The target is a DUF982 domain-containing protein from Phyllobacterium.

Target sequence: MVSSVFQSVTLENSQIGRVETVSSIDEAAAFLLGGWPKKKSPLHLEARVACYEAQSGLVSIEAARSIFIEAAIEANIYIQQENLHELRVAGSK

Starting nanobody, numbered sequentially: QVQLVESGGGLVQAGGSLRLSCAASGSTSSINAMGWYRQAPGKQRELVAVIASLDITLYADSVEGRSTISSDNAKNTVYLQLSSLKPEDTAVYYCNARVYNRATYGNREDYWGQGTQVTVSS

In silico complex, binder last:
Amino acid sequence: MVSSVFQSVTLENSQIGRVETVSSIDEAAAFLLGGWPKKKSPLHLEARVACYEAQSGLVSIEAARSIFIEAAIEANIYIQQENLHELRVAGSK
Amino acid sequence: QVQLVESGGGLVQAGGSLRLSCAASGSTSSINAMGWYRQAPGKQRELVAVIASLDITLYADSVEGRSTISSDNAKNTVYLQLSSLKPEDTAVYYCNARVYNRATYGNREDYWGQGTQVTVSS
């Protein structure tokens, strides 16, 4: 079982049509470059900047995760696997 | 407190170039990154380019290869050079400064200029 730096985020990789999980800032940064839809939406660059800022210690890992999720929702690639986990643990979020 | 003043916008023919300038004043030593956003009529404001600590630059795909963000730290000024301009680049361009509060880690204050209009005719 892989431990994560942040609670995992489940996404569709638009380049290969597969579901992937991201559990770290480095994985999120890589996914923004290689897994994102070709047509970039306004929050895509914001998420790339947020990941850079977290890697540099300027923002928290959780703040960058939040912006990454918002960008993924905007791009329609976000998968709410967290809801199944949250339901088992009394539905946080 | 930071104040930002943009300049350099105007009307330009498609294929032309412009250099936008953003002069910062006030508490400029607290600025960690500066960038440019743009907003076309009826569209969401979007981040175009950022220059961060150590001269790290990032660009939106729509302008990558046609733009350069740079800084002159002695003048507290950031520039956005736009070339090969297209009618789709028509927008109000806003300078942005990002100030991070280290005491509350992850809290970002954003400062904005008034905007400068760029109009690209076909």

All structures and effects described here were computed, and none was measured by experiment.

## Design 1

Leu58Tyr + Gly106Tyr was evaluated for its effect on binding, and the prediction was strongly unfavorable. In the starting binder, Leu58 in CDR2 packed against the target's Arg48, while Gly106 in CDR3 grazed the target's Leu58, Val59 and Ser60. The variant could not be placed reliably on the target, so there were no new contacts to explain the loss. We kept the starting design as the baseline.

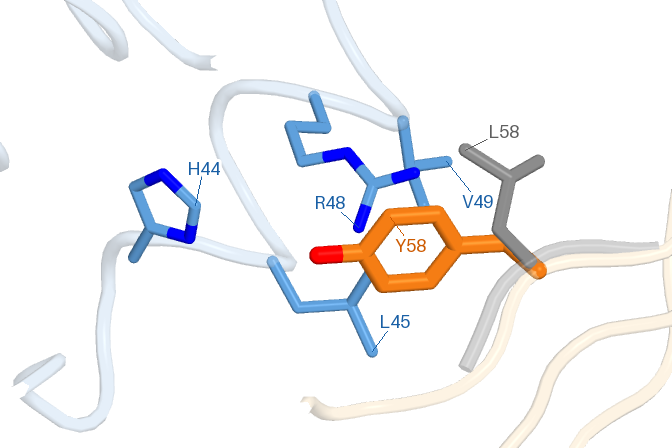
Leu58Tyr, laid onto the earlier pose near target His44, Leu45, Arg48 and Val49, with the old side chain gray, the new one orange and the target's residues blue. The close-ups each come from a single predicted structure, whose polar contacts are dashed; a bond that most other predictions lack is treated as absent in the text.

## Design 2

Upon Asn32Asp + Leu58Phe, the complex was predicted to form more readily. Phe58 kept the contact with the target's Arg48 and extended it to Val49 and Tyr52. An aromatic ring plausibly covers this helical patch more fully than leucine does. In CDR1, Asp32 only brushed the target's Leu58, as asparagine had, and the binder's Arg108 lost its salt bridge to Glu53. The contacts pointed to Phe58, though it was not tested alone, and both mutations entered the baseline.

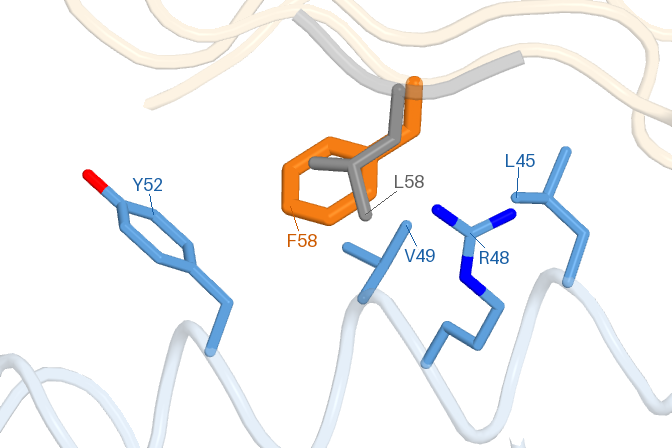
Leu58Phe beside target Leu45, Arg48, Val49 and Tyr52.

## Design 3

Introducing Phe58Asp + Tyr105Trp into the binder sharply decreased its predicted affinity. Asp58 formed a salt bridge with the target's Arg48 and a hydrogen bond to Tyr52, and packed against Leu45, but gave up Val49. In CDR3, Trp105 stayed against the target's Ser60 while losing tyrosine's packing and backbone hydrogen bond at Val59. New polar contacts may not have repaid the cost of burying a charge and losing nonpolar cover. The baseline stood.

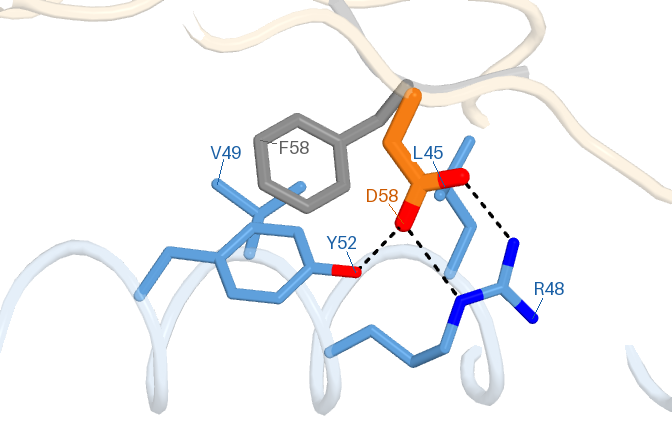
Phe58Asp beside target Leu45, Arg48, Val49 and Tyr52.

## Design 4

With Tyr59Leu + Arg98Phe, engagement with the target likely faded. Arg98 in CDR3 had formed salt bridges with the target's Glu46 and Glu53, whereas phenylalanine merely skimmed Val49 and Glu53. The binder's Arg108 regained Glu53, and its Gln44 left Pro42. Since CDR2 position 59 made only glancing contact before and after, removing a positive charge from an acidic patch seemed the likelier cause. Neither mutation was kept.

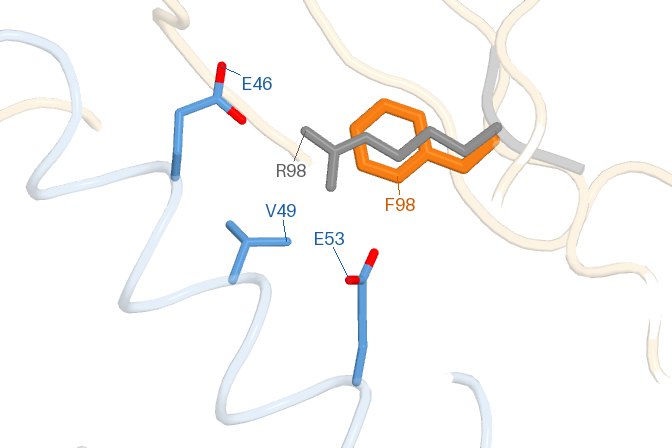
Arg98Phe beside target Glu46, Val49 and Glu53.

## Design 5

The computed verdict on Phe58Val + Tyr100Trp was greatly reduced binding. Tyr100 in CDR3 had hydrogen-bonded to the target's Glu53 and packed against Glu53, Leu58 and Val59. The variant had no dependable pose. Valine may have been too short to replace Phe58, or tryptophan too bulky for its site, and we stayed with the baseline.

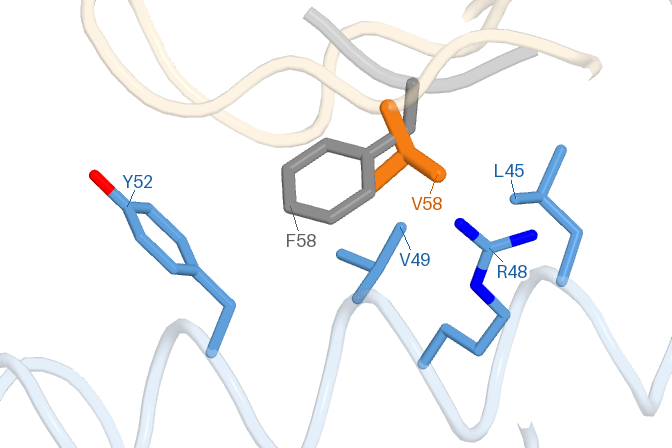
Phe58Val with target Leu45, Arg48, Val49 and Tyr52.

## Design 6

When Phe58Leu + Tyr105Thr was evaluated, the predicted effect on binding was unfavorable. Leucine still reached the target's Arg48 and Val49, but not Tyr52. Thr105 made no lasting contact where tyrosine had met Val59 and Ser60. Both smaller side chains thus covered less of the target, which a new backbone hydrogen bond from the binder's Ser53 to Tyr52 apparently could not offset. The pair was dropped.

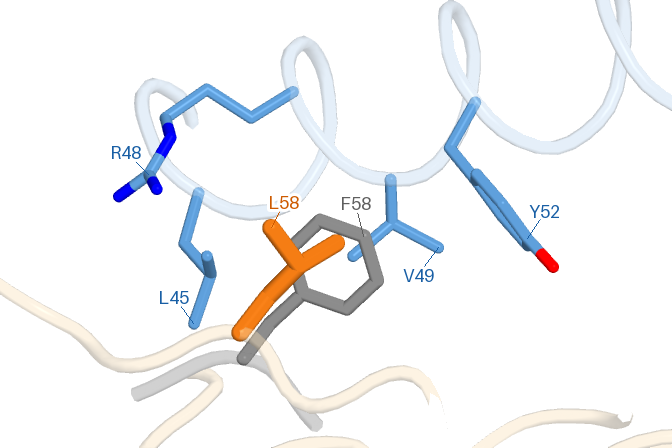
Phe58Leu beside target Leu45, Arg48, Val49 and Tyr52.

## Design 7

Upon Tyr100Glu + Arg102Leu, the modelled complex formed far less readily. Arg102 in CDR3 had only grazed the target's Leu58, whereas Tyr100 lay against Glu53, Leu58 and Val59. No trustworthy pose emerged, but a glutamate here would be expected to repel Glu53 and suit its nonpolar neighbors poorly. The baseline was unchanged.

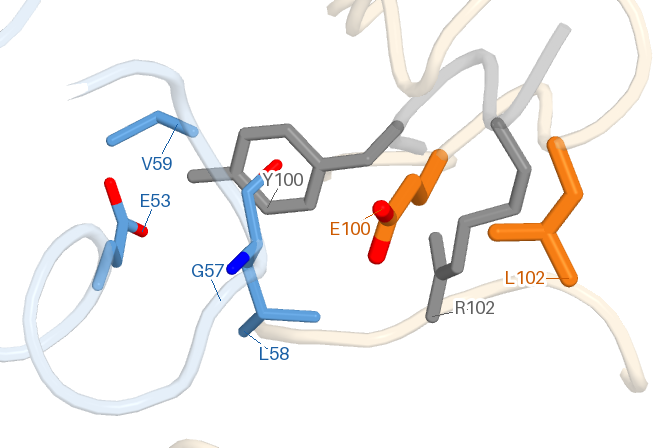
Tyr100Glu + Arg102Leu, laid onto the earlier pose near target Glu53, Gly57, Leu58 and Val59.

## Design 8

Introducing Tyr59Val + Arg98Ala cut the predicted affinity steeply. Tyr59 had made only slight contact with the target's Leu45 and Arg48, and the variant's placement was too uncertain to read. Alanine cannot replace the salt bridges of Arg98, so this again suggested a need for that charge. However, Tyr59 was also replaced on both occasions and may have shared responsibility. We kept neither mutation.

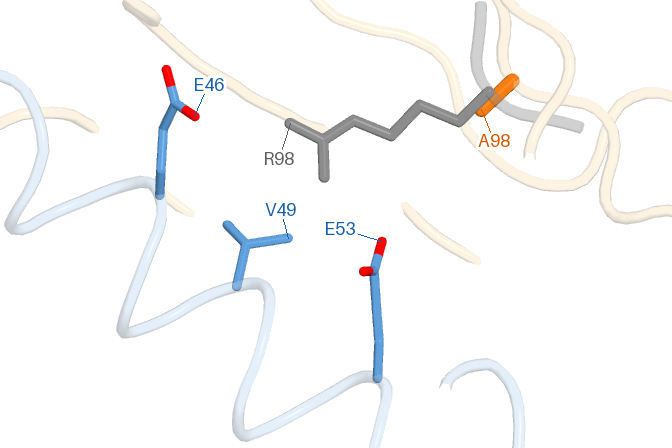
Arg98Ala with target Glu46, Val49 and Glu53.

## Design 9

The Tyr100Asp + Arg102Tyr variant's engagement with the target likely faded badly. Again, the model found no convincing pose. As in design 7, an acid replaced the ring beside the target's Glu53, and the charge of Arg102 disappeared. A different residue at 102 brought no rescue, consistent with trouble at position 100. The baseline held.

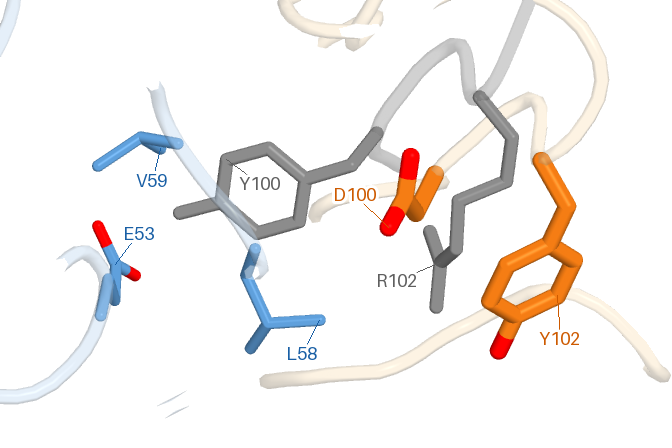
Tyr100Asp + Arg102Tyr, laid onto the earlier pose near target Glu53, Leu58 and Val59.

## Design 10

For Ile56Met + Asn107Arg, the verdict was improved predicted binding. Met56 in CDR2 packed against the target's Tyr52, as isoleucine had, and CDR3 position 107 made no consistent contact in either form. The binder's Ser53 gained a backbone hydrogen bond to Tyr52, while Gln44 left Pro42 and Arg98 lost its bridge to Glu53. Flexible methionine may fit the ring better, but the contacts did not clearly explain the gain. This became the baseline.

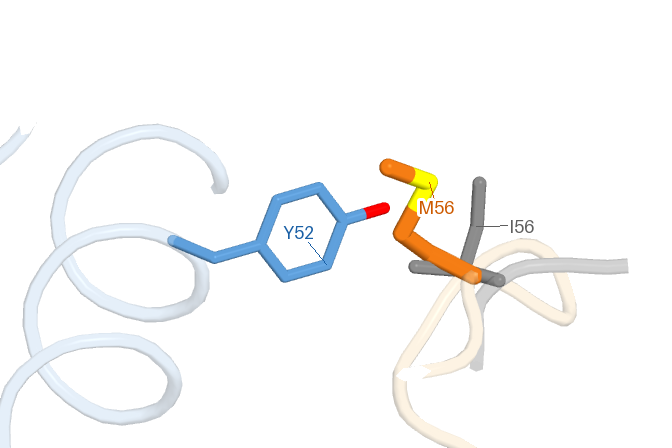
Ile56Met beside target Tyr52.

## Design 11

Asp55Gly + Tyr105Arg was evaluated next, and the computed call on binding was roughly neutral. CDR2 position 55 had no stable target contact either way. In this baseline, Tyr105 offered just a backbone-to-backbone hydrogen bond with the target's Ser60, a residue that arginine only brushed. The tyrosine ring therefore seemed dispensable by this stage. With no clear gain, the baseline remained.

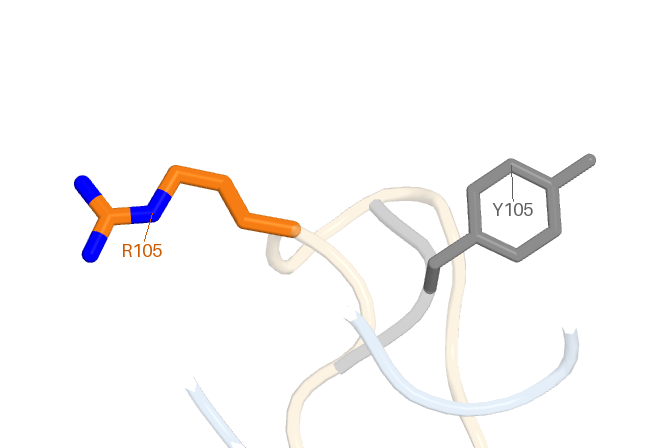
Tyr105Arg, with the old binder laid onto the new pose and no target residue close enough to draw.

## Design 12

Upon Ser29Phe + Phe58Leu, the complex was expected to form much less readily. Leucine once more held the target's Arg48 and Val49 but let go of Tyr52, and the binder's Arg98 regained Glu53 without rescuing the design. CDR1 position 29 stayed out of steady contact, although an indirect effect was possible. Together with design 6, this suggested that the ring's reach to Tyr52 mattered. Both mutations were discarded.

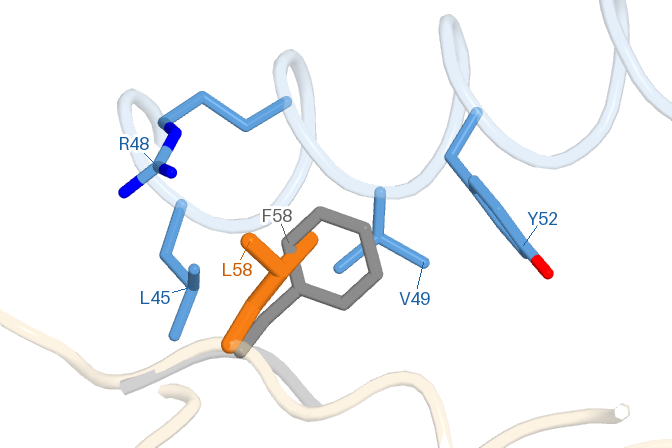
Phe58Leu with target Leu45, Arg48, Val49 and Tyr52.

## Design 13

Introducing Ala33Leu + Phe58Gly greatly lowered the modelled affinity. Glycine left only faint contact with the target's Leu45 and Arg48. Leu33 in CDR1 came near Val49 and Tyr52 as well as Glu53, without packing firmly. The binder's Tyr37 also lost its hold on the target's Glu46, and Ser53 its hydrogen bond to Tyr52. Despite gains elsewhere, this suggested a disturbed interface core, and we retained the baseline.

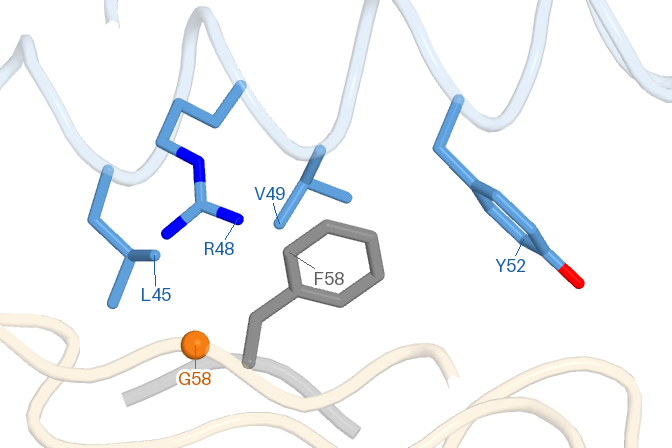
Phe58Gly beside target Leu45, Arg48, Val49 and Tyr52.

## Design 14

With Tyr100Gly + Gly106Leu, engagement likely weakened a great deal. No reliable pose was found. Glycine removed the ring that had packed against the target's Glu53, Leu58 and Val59. Meanwhile, leucine added bulk beside Leu58, Val59 and Ser60, where, as in design 1, there may have been little room. Neither mutation went forward.

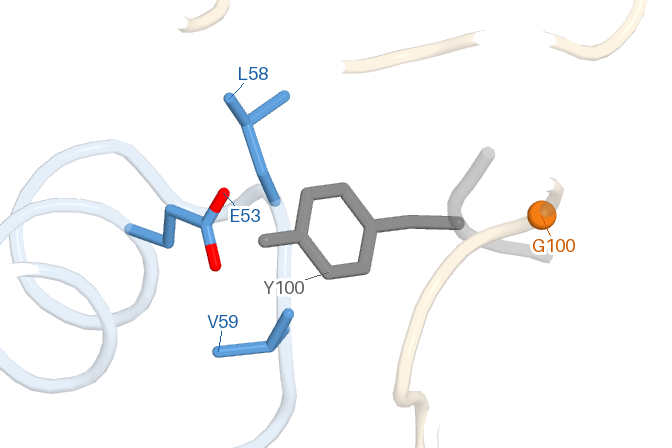
Tyr100Gly with target Glu53, Leu58 and Val59.

## Design 15

The predicted verdict on Val50Ile + Tyr105Met was improved binding. Ile50 in CDR2 kept valine's contact with the target's Val49, and its extra carbon may have filled that nonpolar site more snugly. Met105 only skimmed Ser60, giving up the backbone hydrogen bond. No new contact accounted for the gain, and neither mutation was tested alone. Both joined the baseline.

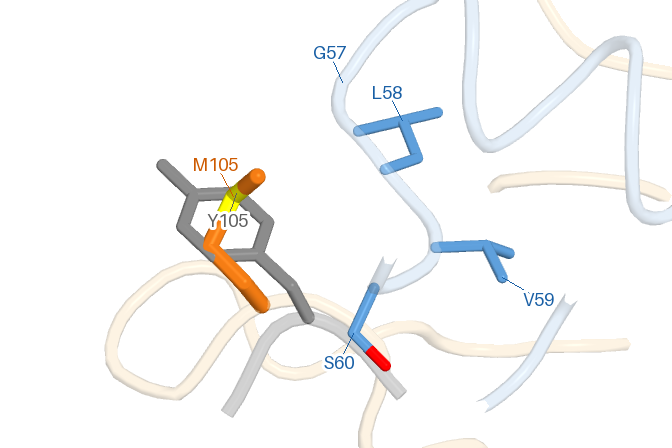
Tyr105Met near target Gly57, Leu58, Val59 and Ser60.

## Design 16

Ala33Gly + Met105Arg was evaluated, and its predicted effect on binding was about neutral. Gly33 lost alanine's faint contact with the target's Glu53, while the binder's Asp32 settled against the target's Leu58. Arg105 grazed Ser60 just as methionine had. Both positions seemed peripheral, and the baseline stayed in place.

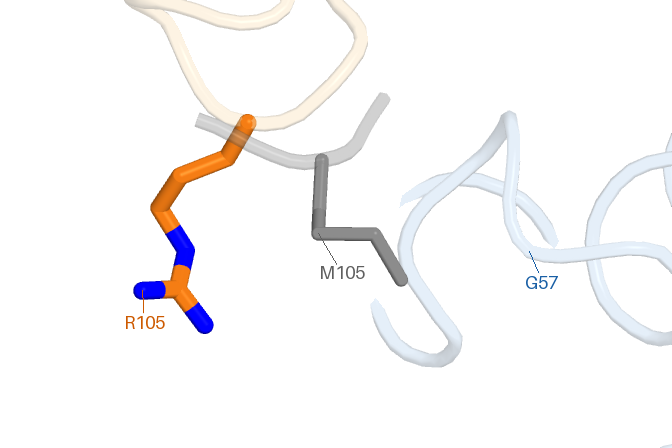
Met105Arg near target Gly57.

## The resulting binder

Design 15 was the best overall, with a confidently modelled interface and much better predicted binding than the start. It carried Asn32Asp + Val50Ile + Ile56Met + Leu58Phe + Tyr105Met + Asn107Arg.

Final sequence: QVQLVESGGGLVQAGGSLRLSCAASGSTSSIDAMGWYRQAPGKQRELVAIIASLDMTFYADSVEGRSTISSDNAKNTVYLQLSSLKPEDTAVYYCNARVYNRATMGRREDYWGQGTQVTVSS

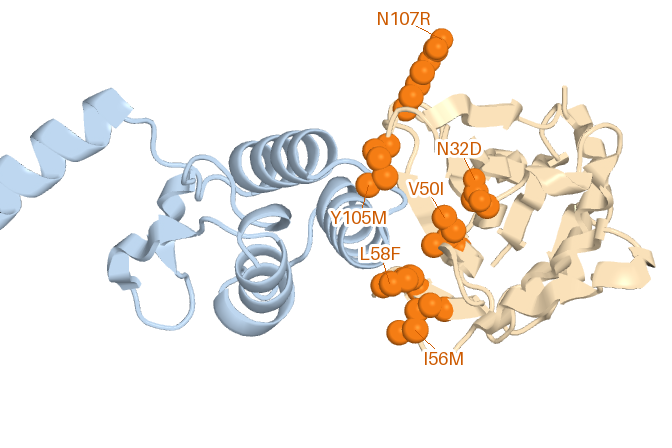
The final complex, with the target pale blue, the binder pale orange and side chains that differ from the start as orange spheres.

The predictions favored a binder that covers the target's helical face with nonpolar side chains. That meant phenylalanine at binder position 58, across Leu45, Arg48, Val49 and Tyr52, supported by Ile50 against Val49 and by Ala52 and Met56 against Tyr52. They also favored keeping the binder's Tyr100 against the target's Glu53, Leu58 and Val59, and its Arg98 paired with the target's Glu46. Framework Tyr37 and Leu47 packed on that same glutamate, while the binder's Ser53 hydrogen-bonded to Tyr52, Glu53 and Ser56.

Because mutations came in pairs, the warnings are inferences. The predictions argued against smaller or acidic residues at binder positions 58 and 100, tryptophan at 100, loss of the charge at 98, and bulk at 106. Position 105 was more forgiving, with methionine and arginine both tolerated.